# Nanobody replacements on a CheY-like receiver domain

The surface this nanobody covers spans two helices and the strand and loop beside them, mixing hydrophobic side chains with charged and polar ones. It belongs to a CheY-like receiver domain from Sphingobacteriaceae.

Target: MLLEKLNTVLCVNDNEITLFILKRTISKANFAEQIVEKKDGNEAFRYCQQLVDKGEYLNGNYPKVIFLDLQMPVLDGWEFMDQFTTRIWPFFKETKIVITSQSVDQSDILRAEKYPFVIDFLKHPISVNYLLQLHGALMKEYNLHNCPE

Starting nanobody: QVQLQESGGGLEQAGDSLRLSCAASGLTSGIKLAGWFRQAPGKEREFVAYILTYFNLTYYTNSVKGRFTISRDNAKNTVYLQMNSLKPEDTAVYYCARSRQAFPDDINEGFDYWGQGTQVTVSS

Backbone model:
């Protein structure tokens, strides 16, 4: 409870019901101060690119976690991650991606593991307990790398 | 679908060091946790250490903090337990374990795959 919320998380999913459930779960976990919702990979990419272009990443003002669905219109989750790898991730150095999907198969897991910022691949819905444990791990990792005691 | 093989156990004297290895083979993609447990004669198996595959984070039971270090080599699909300043109380069969869950509800019940164990004996 004394641990600070993440500043911003990004939720990328074209299903309104899934986004609603995820947002409620994030709120119940006290996981983040701000929840940014995008309904396709292109809107998510444009949001991230704008933060890069305006230098917001220099002040740490970028999503620390992205909950990303794979199947979306316009730009799917795989295409988003490819663009993210080359154009965004060099600036969002602390960002982790959690892939969420209606199903999880082995070939998708193998593909996802090739992205260095992907930390998990889960079925919907994500639980409050998962978010509490993820928050604890993120805070502990941050303290190990960014706290020069 | 995942096979784990421990190695490196043996007989040591108190104060000595020993390094255990645990190689994983088979369908290793999607493994999120690697850990070590131990079971002394007549006692229940206890948690020793684990490492999160996608985070640079390690966790230890209190009795081994500062003496044991868990580490991993992703290229070899291998996890190590460096055991320094050994005590007779460290005598046990050491088991490595792996999980496809990054954040199980109970760490003691959160591991899916287990090795057959390697004996560590520490004499005074």
């Amino acid at each position: 409870m004394l641990l600070e919320k993440l500043n911003t998380v990004l939720c990328v999913n074209d299903n309104e019901i899934t986004l609603f459930i995820l947002k409620r779960t994030i709120s119940k976990a006290n996981f983040a101060e701000q929840i940014v919702e995008k309904k396709d990979g292109n809107e998510a990419f444009r949001y991230c690119q704008q933060l890069v272009d305006k230098g917001e990443y220099l002040n740490g003002n970028y999503p620390k976690v992205i909950f990303l669905d794979l199947q979306m219109p316009v730009l799917d989750g795989w295409e988003f991650m490819d663009q993210f790898t080359t154009r965004i991730w060099p600036f969002f150095k602390e960002t982790k991606i959690v892939i969420t999907s209606q199903s999880v198969d082995q070939s998708d897991i193998l593909r996802a593991e090739k992205y260095p910022f992907v930390i998990d691949f889960l079925k919907h819905p994500i639980s409050v307990n998962y978010l509490l444990q993820l928050h604890g791990a993120l805070m502990k990792e941050y303290n190990l790398h960014n706290c020069p005691e | 679908q995942v096979q784990l093989q421990e190695s490196g156990g043996g007989l040591e004297q108190a104060g000595d060091s020993l390094r255990l290895s645990c190689a994983a083979s088979g369908l290793t993609s999607g493994i999120k946790l690697a850990g070590w447990f131990r079971q002394a004669p007549g006692k229940e198996r206890e948690f020793v250490a684990y490492i999160l595959t996608y985070f640079n984070l390690t966790y230890y039971t209190n009795s081994v903090k500062g003496r044991f270090t868990i580490s991993r080599d992703n290229a070899k699909n291998t996890v190590y337990l460096q055991m320094n300043s050994l005590k007779p109380e460290d005598t046990a069969v050491y088991y490595c374990a792996r999980s496809r869950q990054a954040f199980p509800d109970d760490i003691n019940e959160g591991f899916d795959y287990w090795g057959q164990g390697t004996q560590v004996t520490v004499s005074s």

Numbering is sequential along each chain and follows no antibody scheme. At the start, CDR1 lies by target Gln106, Leu110, Glu113 and Asp120, while CDR2 and CDR3 cover target Ile119 and the helix from Asn129 to Glu141. All structures and changes in binding here come from computation, not observation.

## Tyrosine 54 to serine, leucine 57 to glutamate

In CDR2, Tyr54 hydrogen-bonds to target Glu113 and touches Ile119, while Leu57 rests on target Ala137, Lys140 and Glu141. Computed binding goes down sharply, with no reliable pose. Lost hydrophobic surface or repulsion from Glu141 could be responsible. The starting sequence remains the working design.

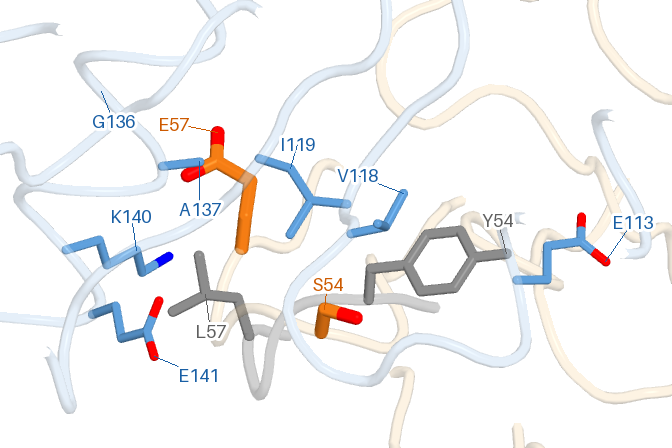
Serine 54 and glutamate 57 near target Glu113, Ile119, Lys140 and Glu141, with old side chains gray, new ones orange and target residues blue. Dashes in these pictures mark polar contacts in a single prediction; a bond that most other predictions lack is treated as absent in the text.

## Tyrosine 54 to phenylalanine

This replacement keeps the ring that lies against target Glu113 and Ile119 but removes its hydroxyl. Predicted binding is greatly reduced, and the design is dropped. Its pose is uncertain, but the hydroxyl's hydrogen bonding probably matters.

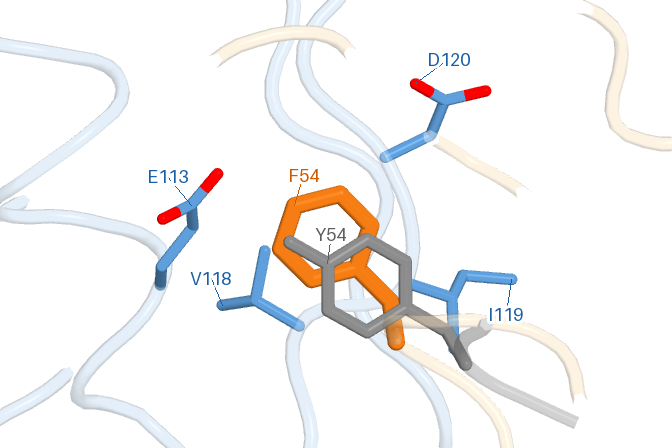
Tyrosine 54 to phenylalanine, near target Glu113 and Ile119.

## Serine 29 to glutamate, alanine 102 to tyrosine

Ser29 in CDR1 hydrogen-bonds to target Gln106 and touches Leu110, and Ala102 in CDR3 grazes target Asp120. The pair is discarded after a large fall in computed binding. No dependable pose emerges, though added charge near target Glu113 or crowding by tyrosine could explain it.

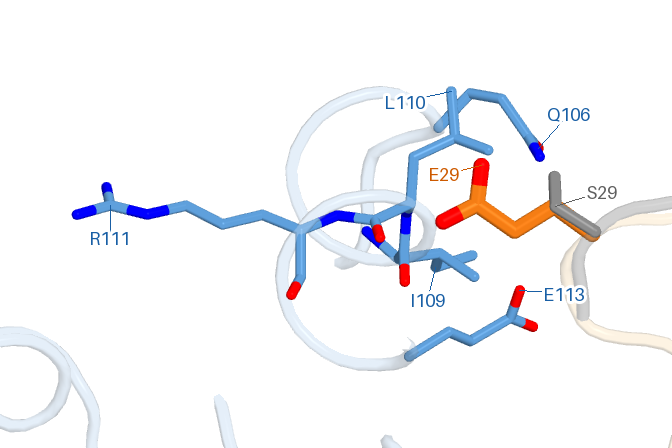
Serine 29 to glutamate, overlaid on the earlier pose near target Gln106, Leu110 and Glu113.

## Asparagine 56 to valine

Asn56 in CDR2 has no lasting target contact. Predicted binding is reduced, so asparagine stays. The pose becomes uncertain, and contacts offer no explanation. Branched valine may suit the loop's turn poorly.

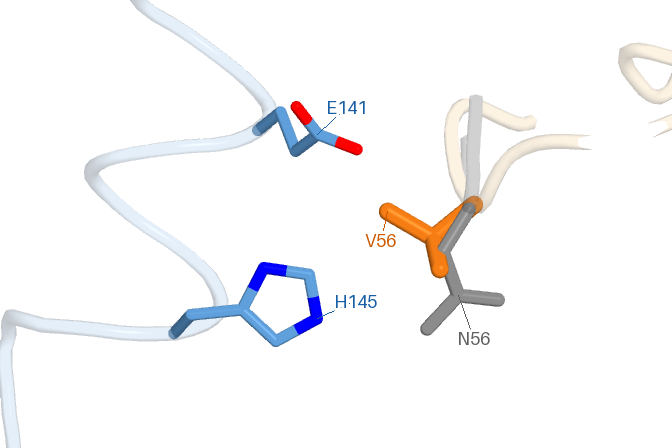
Asparagine 56 to valine, overlaid on the earlier pose near target Glu141 and His145.

## Phenylalanine 55 to tryptophan

Phe55 in CDR2 nestles among target Ile119, Leu134, Ala137, Leu138 and Glu141. Computed binding goes far down, and phenylalanine is retained. The model cannot place this design reliably, perhaps because the double ring is too large for the site.

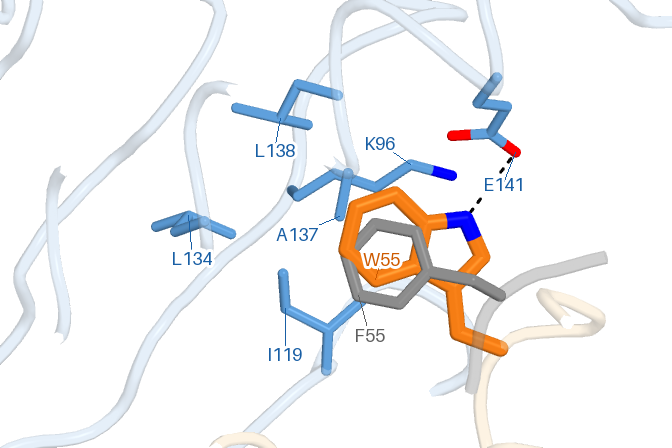
Phenylalanine 55 to tryptophan, among target Ile119, Leu134, Ala137 and Leu138.

## Glutamine 101 to arginine

Gln101 in CDR3 makes no consistent contact with the target. Predicted binding is improved, and Arg101 enters the working design.

Arginine makes no consistent contact either. Elsewhere, binder Tyr54 trades its hydrogen bond to target Glu113 for one to the Pro116 backbone and now touches Lys96. Binder Ala102 settles against target Asp120, while Phe103 loses its backbone bond to target Gln133. The benefit seems indirect, perhaps through loop shape or overall charge.

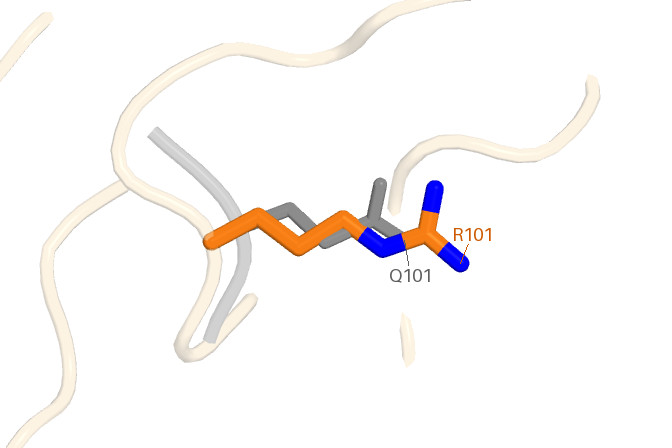
Glutamine 101 to arginine, with no target residue close enough to draw.

## Phenylalanine 103 to arginine

Phe103 in CDR3 lies across target Tyr130, Gln133, Leu134 and Ala137. A steep drop in computed binding rules the replacement out. No trustworthy pose is found, and a charged group probably fits badly on this largely nonpolar helix face.

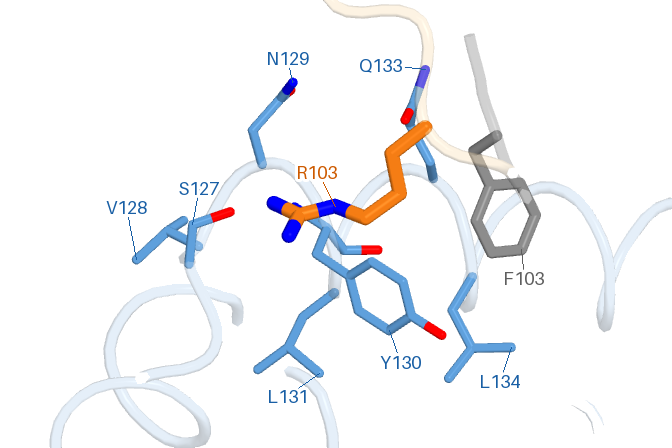
Phenylalanine 103 to arginine, overlaid on the earlier pose near target Tyr130, Gln133 and Leu134.

## Tyrosine 54 to threonine

Tyr54 now touches target Lys96 and Ile119 and bonds to the Pro116 backbone. Predicted binding is much reduced, so tyrosine stays. The pose is unresolved, but threonine's hydroxyl likely lacks the reach. Taken with the phenylalanine result, this suggests that both ring and hydroxyl are needed.

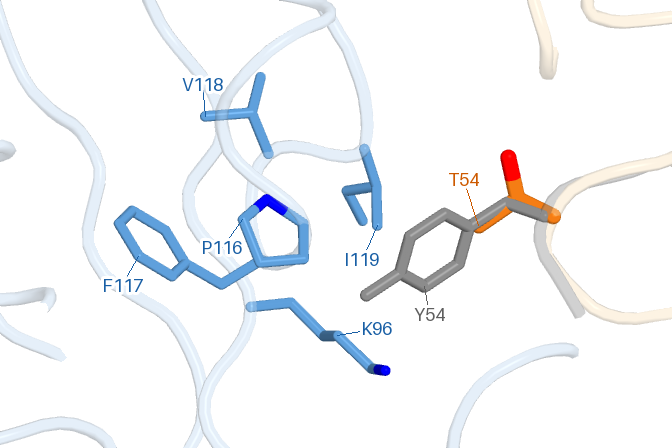
Tyrosine 54 to threonine, near target Lys96, Pro116 and Ile119.

## Serine 29 to phenylalanine, lysine 32 to serine

In CDR1, Ser29 now only brushes target Gln106, Leu110 and Glu113, while Lys32 forms a salt bridge with target Asp120. Computed binding goes down, and neither replacement is kept.

Phe29 just grazes Glu113, and Ser32 holds no contact. Binder Thr28, Ile31 and Arg100 gain contacts with target Glu113, Asp120 and Gln106 respectively, but binder Asp105 loses bonds to target Asn129 and Gln133. The missing salt bridge is one plausible cause among these changes.

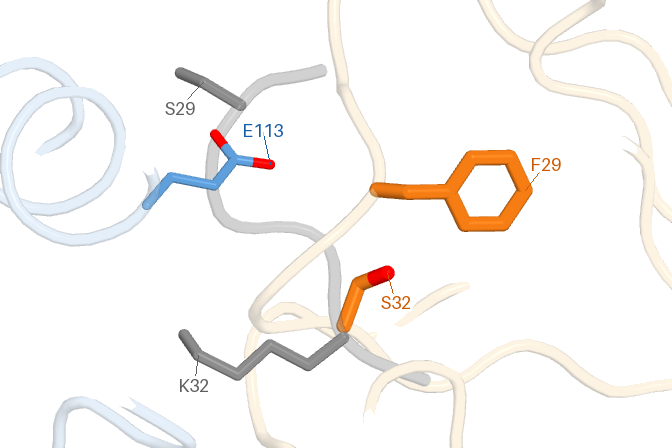
Serine 29 to phenylalanine and lysine 32 to serine, with the old binder overlaid on the new pose and target Glu113 drawn.

## Phenylalanine 103 to aspartate

A short acid replaces the ring covering target Tyr130, Gln133, Leu134 and Ala137. The design is set aside, with predicted binding heavily reduced and no secure pose. Both charges fare poorly here, which points to a need for hydrophobic packing.

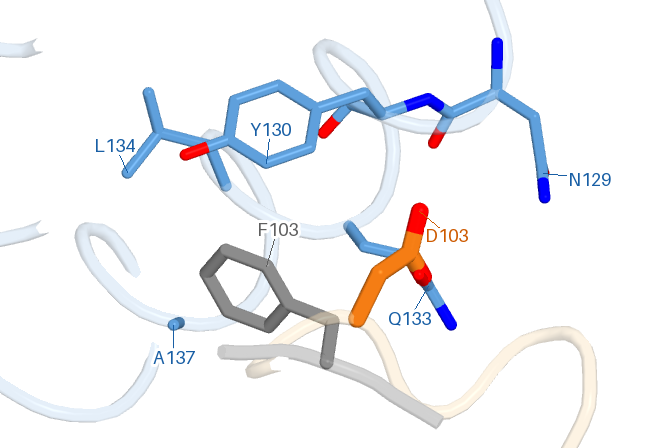
Phenylalanine 103 to aspartate, overlaid on the earlier pose near target Tyr130, Leu134 and Ala137.

## Proline 104 to leucine

Pro104 in CDR3 makes only glancing contact with target Gln133. Computed binding goes down, and proline remains. Leucine touches Gln133 just as lightly, while binder Asp105 loses its backbone bond to that residue. Proline's rigidity may hold the loop in position.

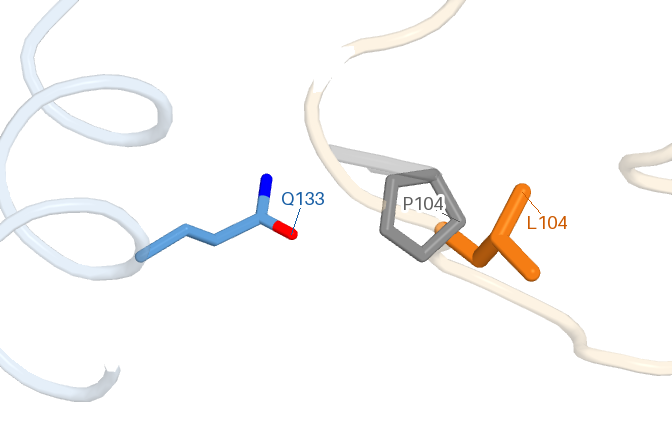
Proline 104 to leucine, beside target Gln133.

## Arginine 100 to tyrosine

Arg100 in CDR3 has no persistent partner on the target. Computed binding goes up, and Tyr100 joins Arg101 in the working design.

The tyrosine hydrogen-bonds to target Gln106 and rests against it and Ile109, a mixed polar and nonpolar patch that plausibly suits a hydroxyl-bearing ring. Binder Asp105 also gains a bond to target Ser127, while binder Tyr59 leaves target Lys140.

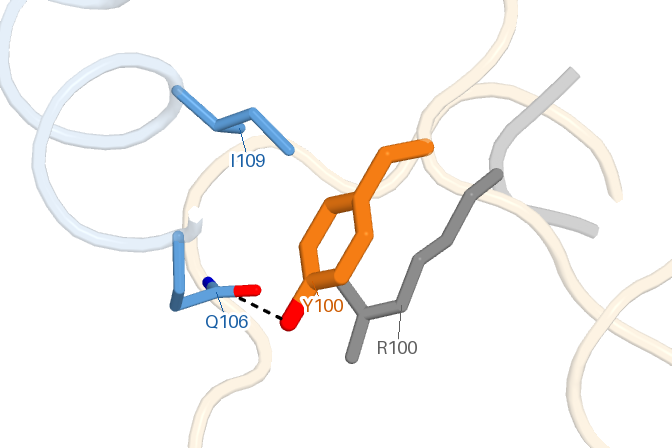
Arginine 100 to tyrosine, beside target Gln106 and Ile109.

## Phenylalanine 55 to isoleucine

Phe55 currently contacts target Ile119, Ala137, Leu138 and Glu141. Predicted binding is strongly reduced, leaving the working design as it is. The pose is doubtful, but with tryptophan also disfavored, the site appears to select for shape as well as hydrophobicity.

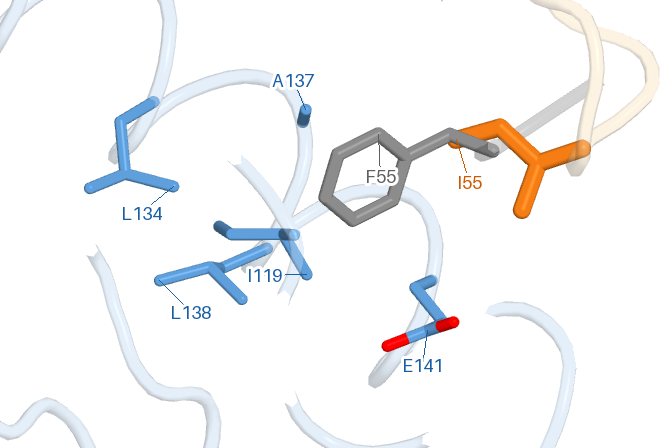
Phenylalanine 55 to isoleucine, overlaid on the earlier pose near target Ile119, Ala137 and Leu138.

## Alanine 102 to glutamine

Ala102 touches target Asp120 and bonds to it through its own backbone. Predicted binding is essentially unchanged, and alanine stays. Glutamine preserves both contacts and adds a hydrogen bond to the target Ile119 backbone, which may only repay the cost of fixing a flexible side chain.

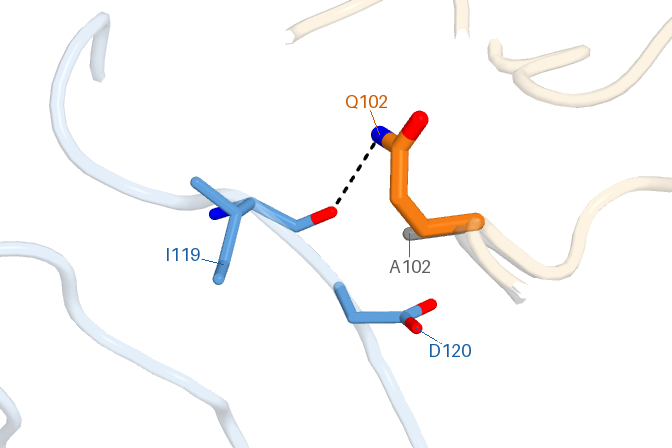
Alanine 102 to glutamine, beside target Ile119 and Asp120.

## Tyrosine 100 to arginine, aspartate 105 to leucine

Tyr100 engages target Gln106 and Ile109. Asp105 in CDR3 hydrogen-bonds to target Ser127 and Asn129, with backbone bonds to Asn129 and Gln133. Predicted binding is improved, and the working design takes both replacements.

Arg100 only skims target Gln106 and Asp120. Leu105 keeps the backbone bonds and packs against target Tyr130, and binder Tyr59 returns to target Lys140. This sequence differs only at position 105 from the earlier working design with Arg100 and Arg101, so leucine accounts for the advance over that design. Covering Tyr130 is probably worth more than aspartate's side-chain bonds.

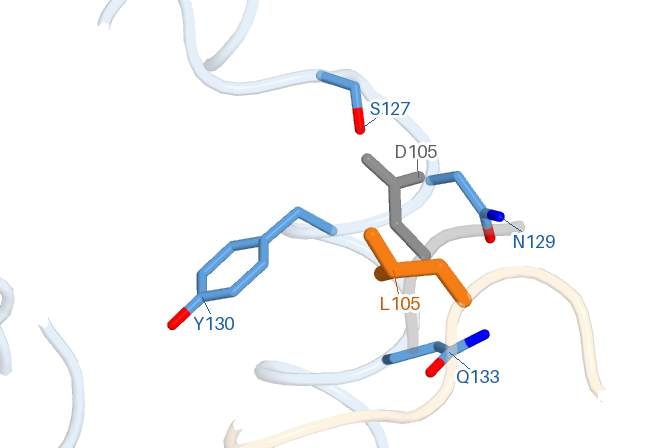
Aspartate 105 to leucine, near target Ser127, Asn129, Tyr130 and Gln133.

## Alanine 102 to leucine, leucine 105 to aspartate

Ala102 touches and backbone-bonds to target Asp120, while Leu105 contacts target Tyr130, Asn129 and Gln133. Computed binding goes down, and the pair is not adopted.

Leu102 still touches Asp120 but loses the backbone bond, and Asp105 is left with only a hydrogen bond to Asn129. Binder Lys32 gains packing on Asp120 and Phe103 a backbone bond to Gln133, apparently too little to compensate. Either replacement could contribute.

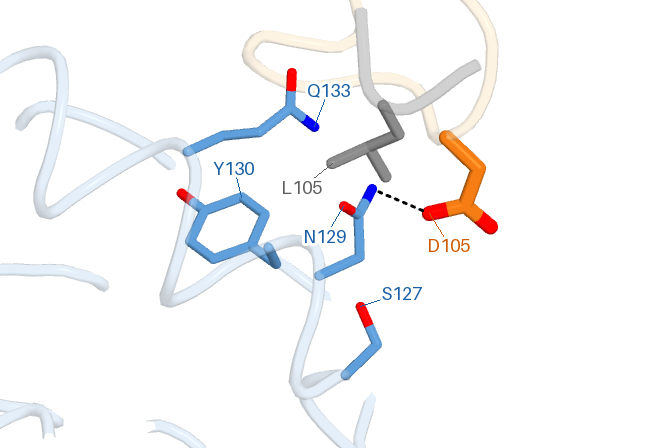
Leucine 105 to aspartate, near target Asn129, Tyr130 and Gln133.

## Leucine 52 to isoleucine, leucine 57 to phenylalanine

In CDR2, Leu52 lightly touches target Ala137, and Leu57 lies against target Ala137 and Lys140. Predicted binding is reduced by a wide margin, so both leucines stay. With no convincing pose, crowding by either new shape is only a guess.

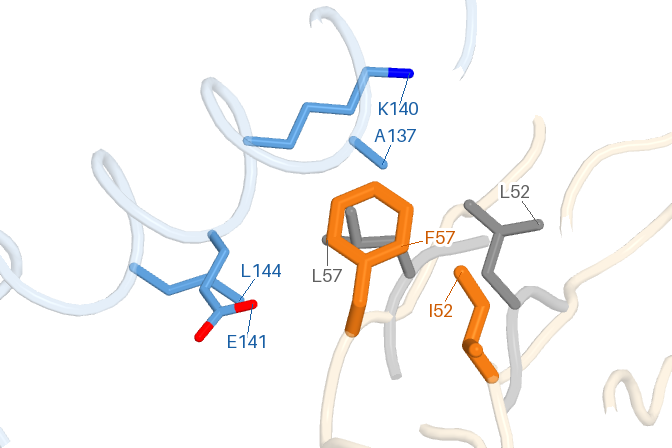
Leucine 52 to isoleucine and leucine 57 to phenylalanine, near target Ala137, Lys140 and Leu144.

## What the target wants from a binder

The best design differs from the start by glutamine 101 to arginine and aspartate 105 to leucine. Its predicted binding is greatly improved, and its modelled interface is confident.

Final nanobody: QVQLQESGGGLEQAGDSLRLSCAASGLTSGIKLAGWFRQAPGKEREFVAYILTYFNLTYYTNSVKGRFTISRDNAKNTVYLQMNSLKPEDTAVYYCARSRRAFPLDINEGFDYWGQGTQVTVSS

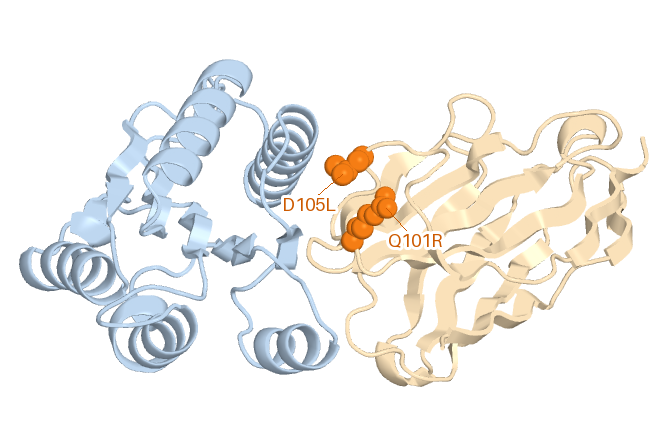
The final complex, with the target pale blue, the binder pale orange and the side chains that differ from the start as orange spheres.

The predictions favor well-fitted hydrophobic side chains along the target's Tyr130 to Glu141 helix face: binder Phe55 by Ile119 and Leu138, Phe103 over Leu134 and Ala137, and Leu105 against Tyr130. Beside this face, they favor binder Tyr54, whose ring and hydroxyl together reach target Ile119 and the Pro116 backbone.

Backbone hydrogen bonds run from binder Gly30 to target Glu113, Thr58 to Lys140, Ala102 to Asp120, and Leu105 to Asn129 and Gln133. Binder Arg101, Asn56 and Pro104 are preferred despite little direct contact. Position 102 tolerates glutamine, and tyrosine at 100 helps alongside Asp105 but is untested with Leu105.

The predictions argue against charge at binder position 103, a larger ring or branched side chain at 55, and losing either ring or hydroxyl at 54. Keeping binder Ser29, Lys32, Leu52 and Leu57 also looks prudent, though each is replaced only as part of a pair.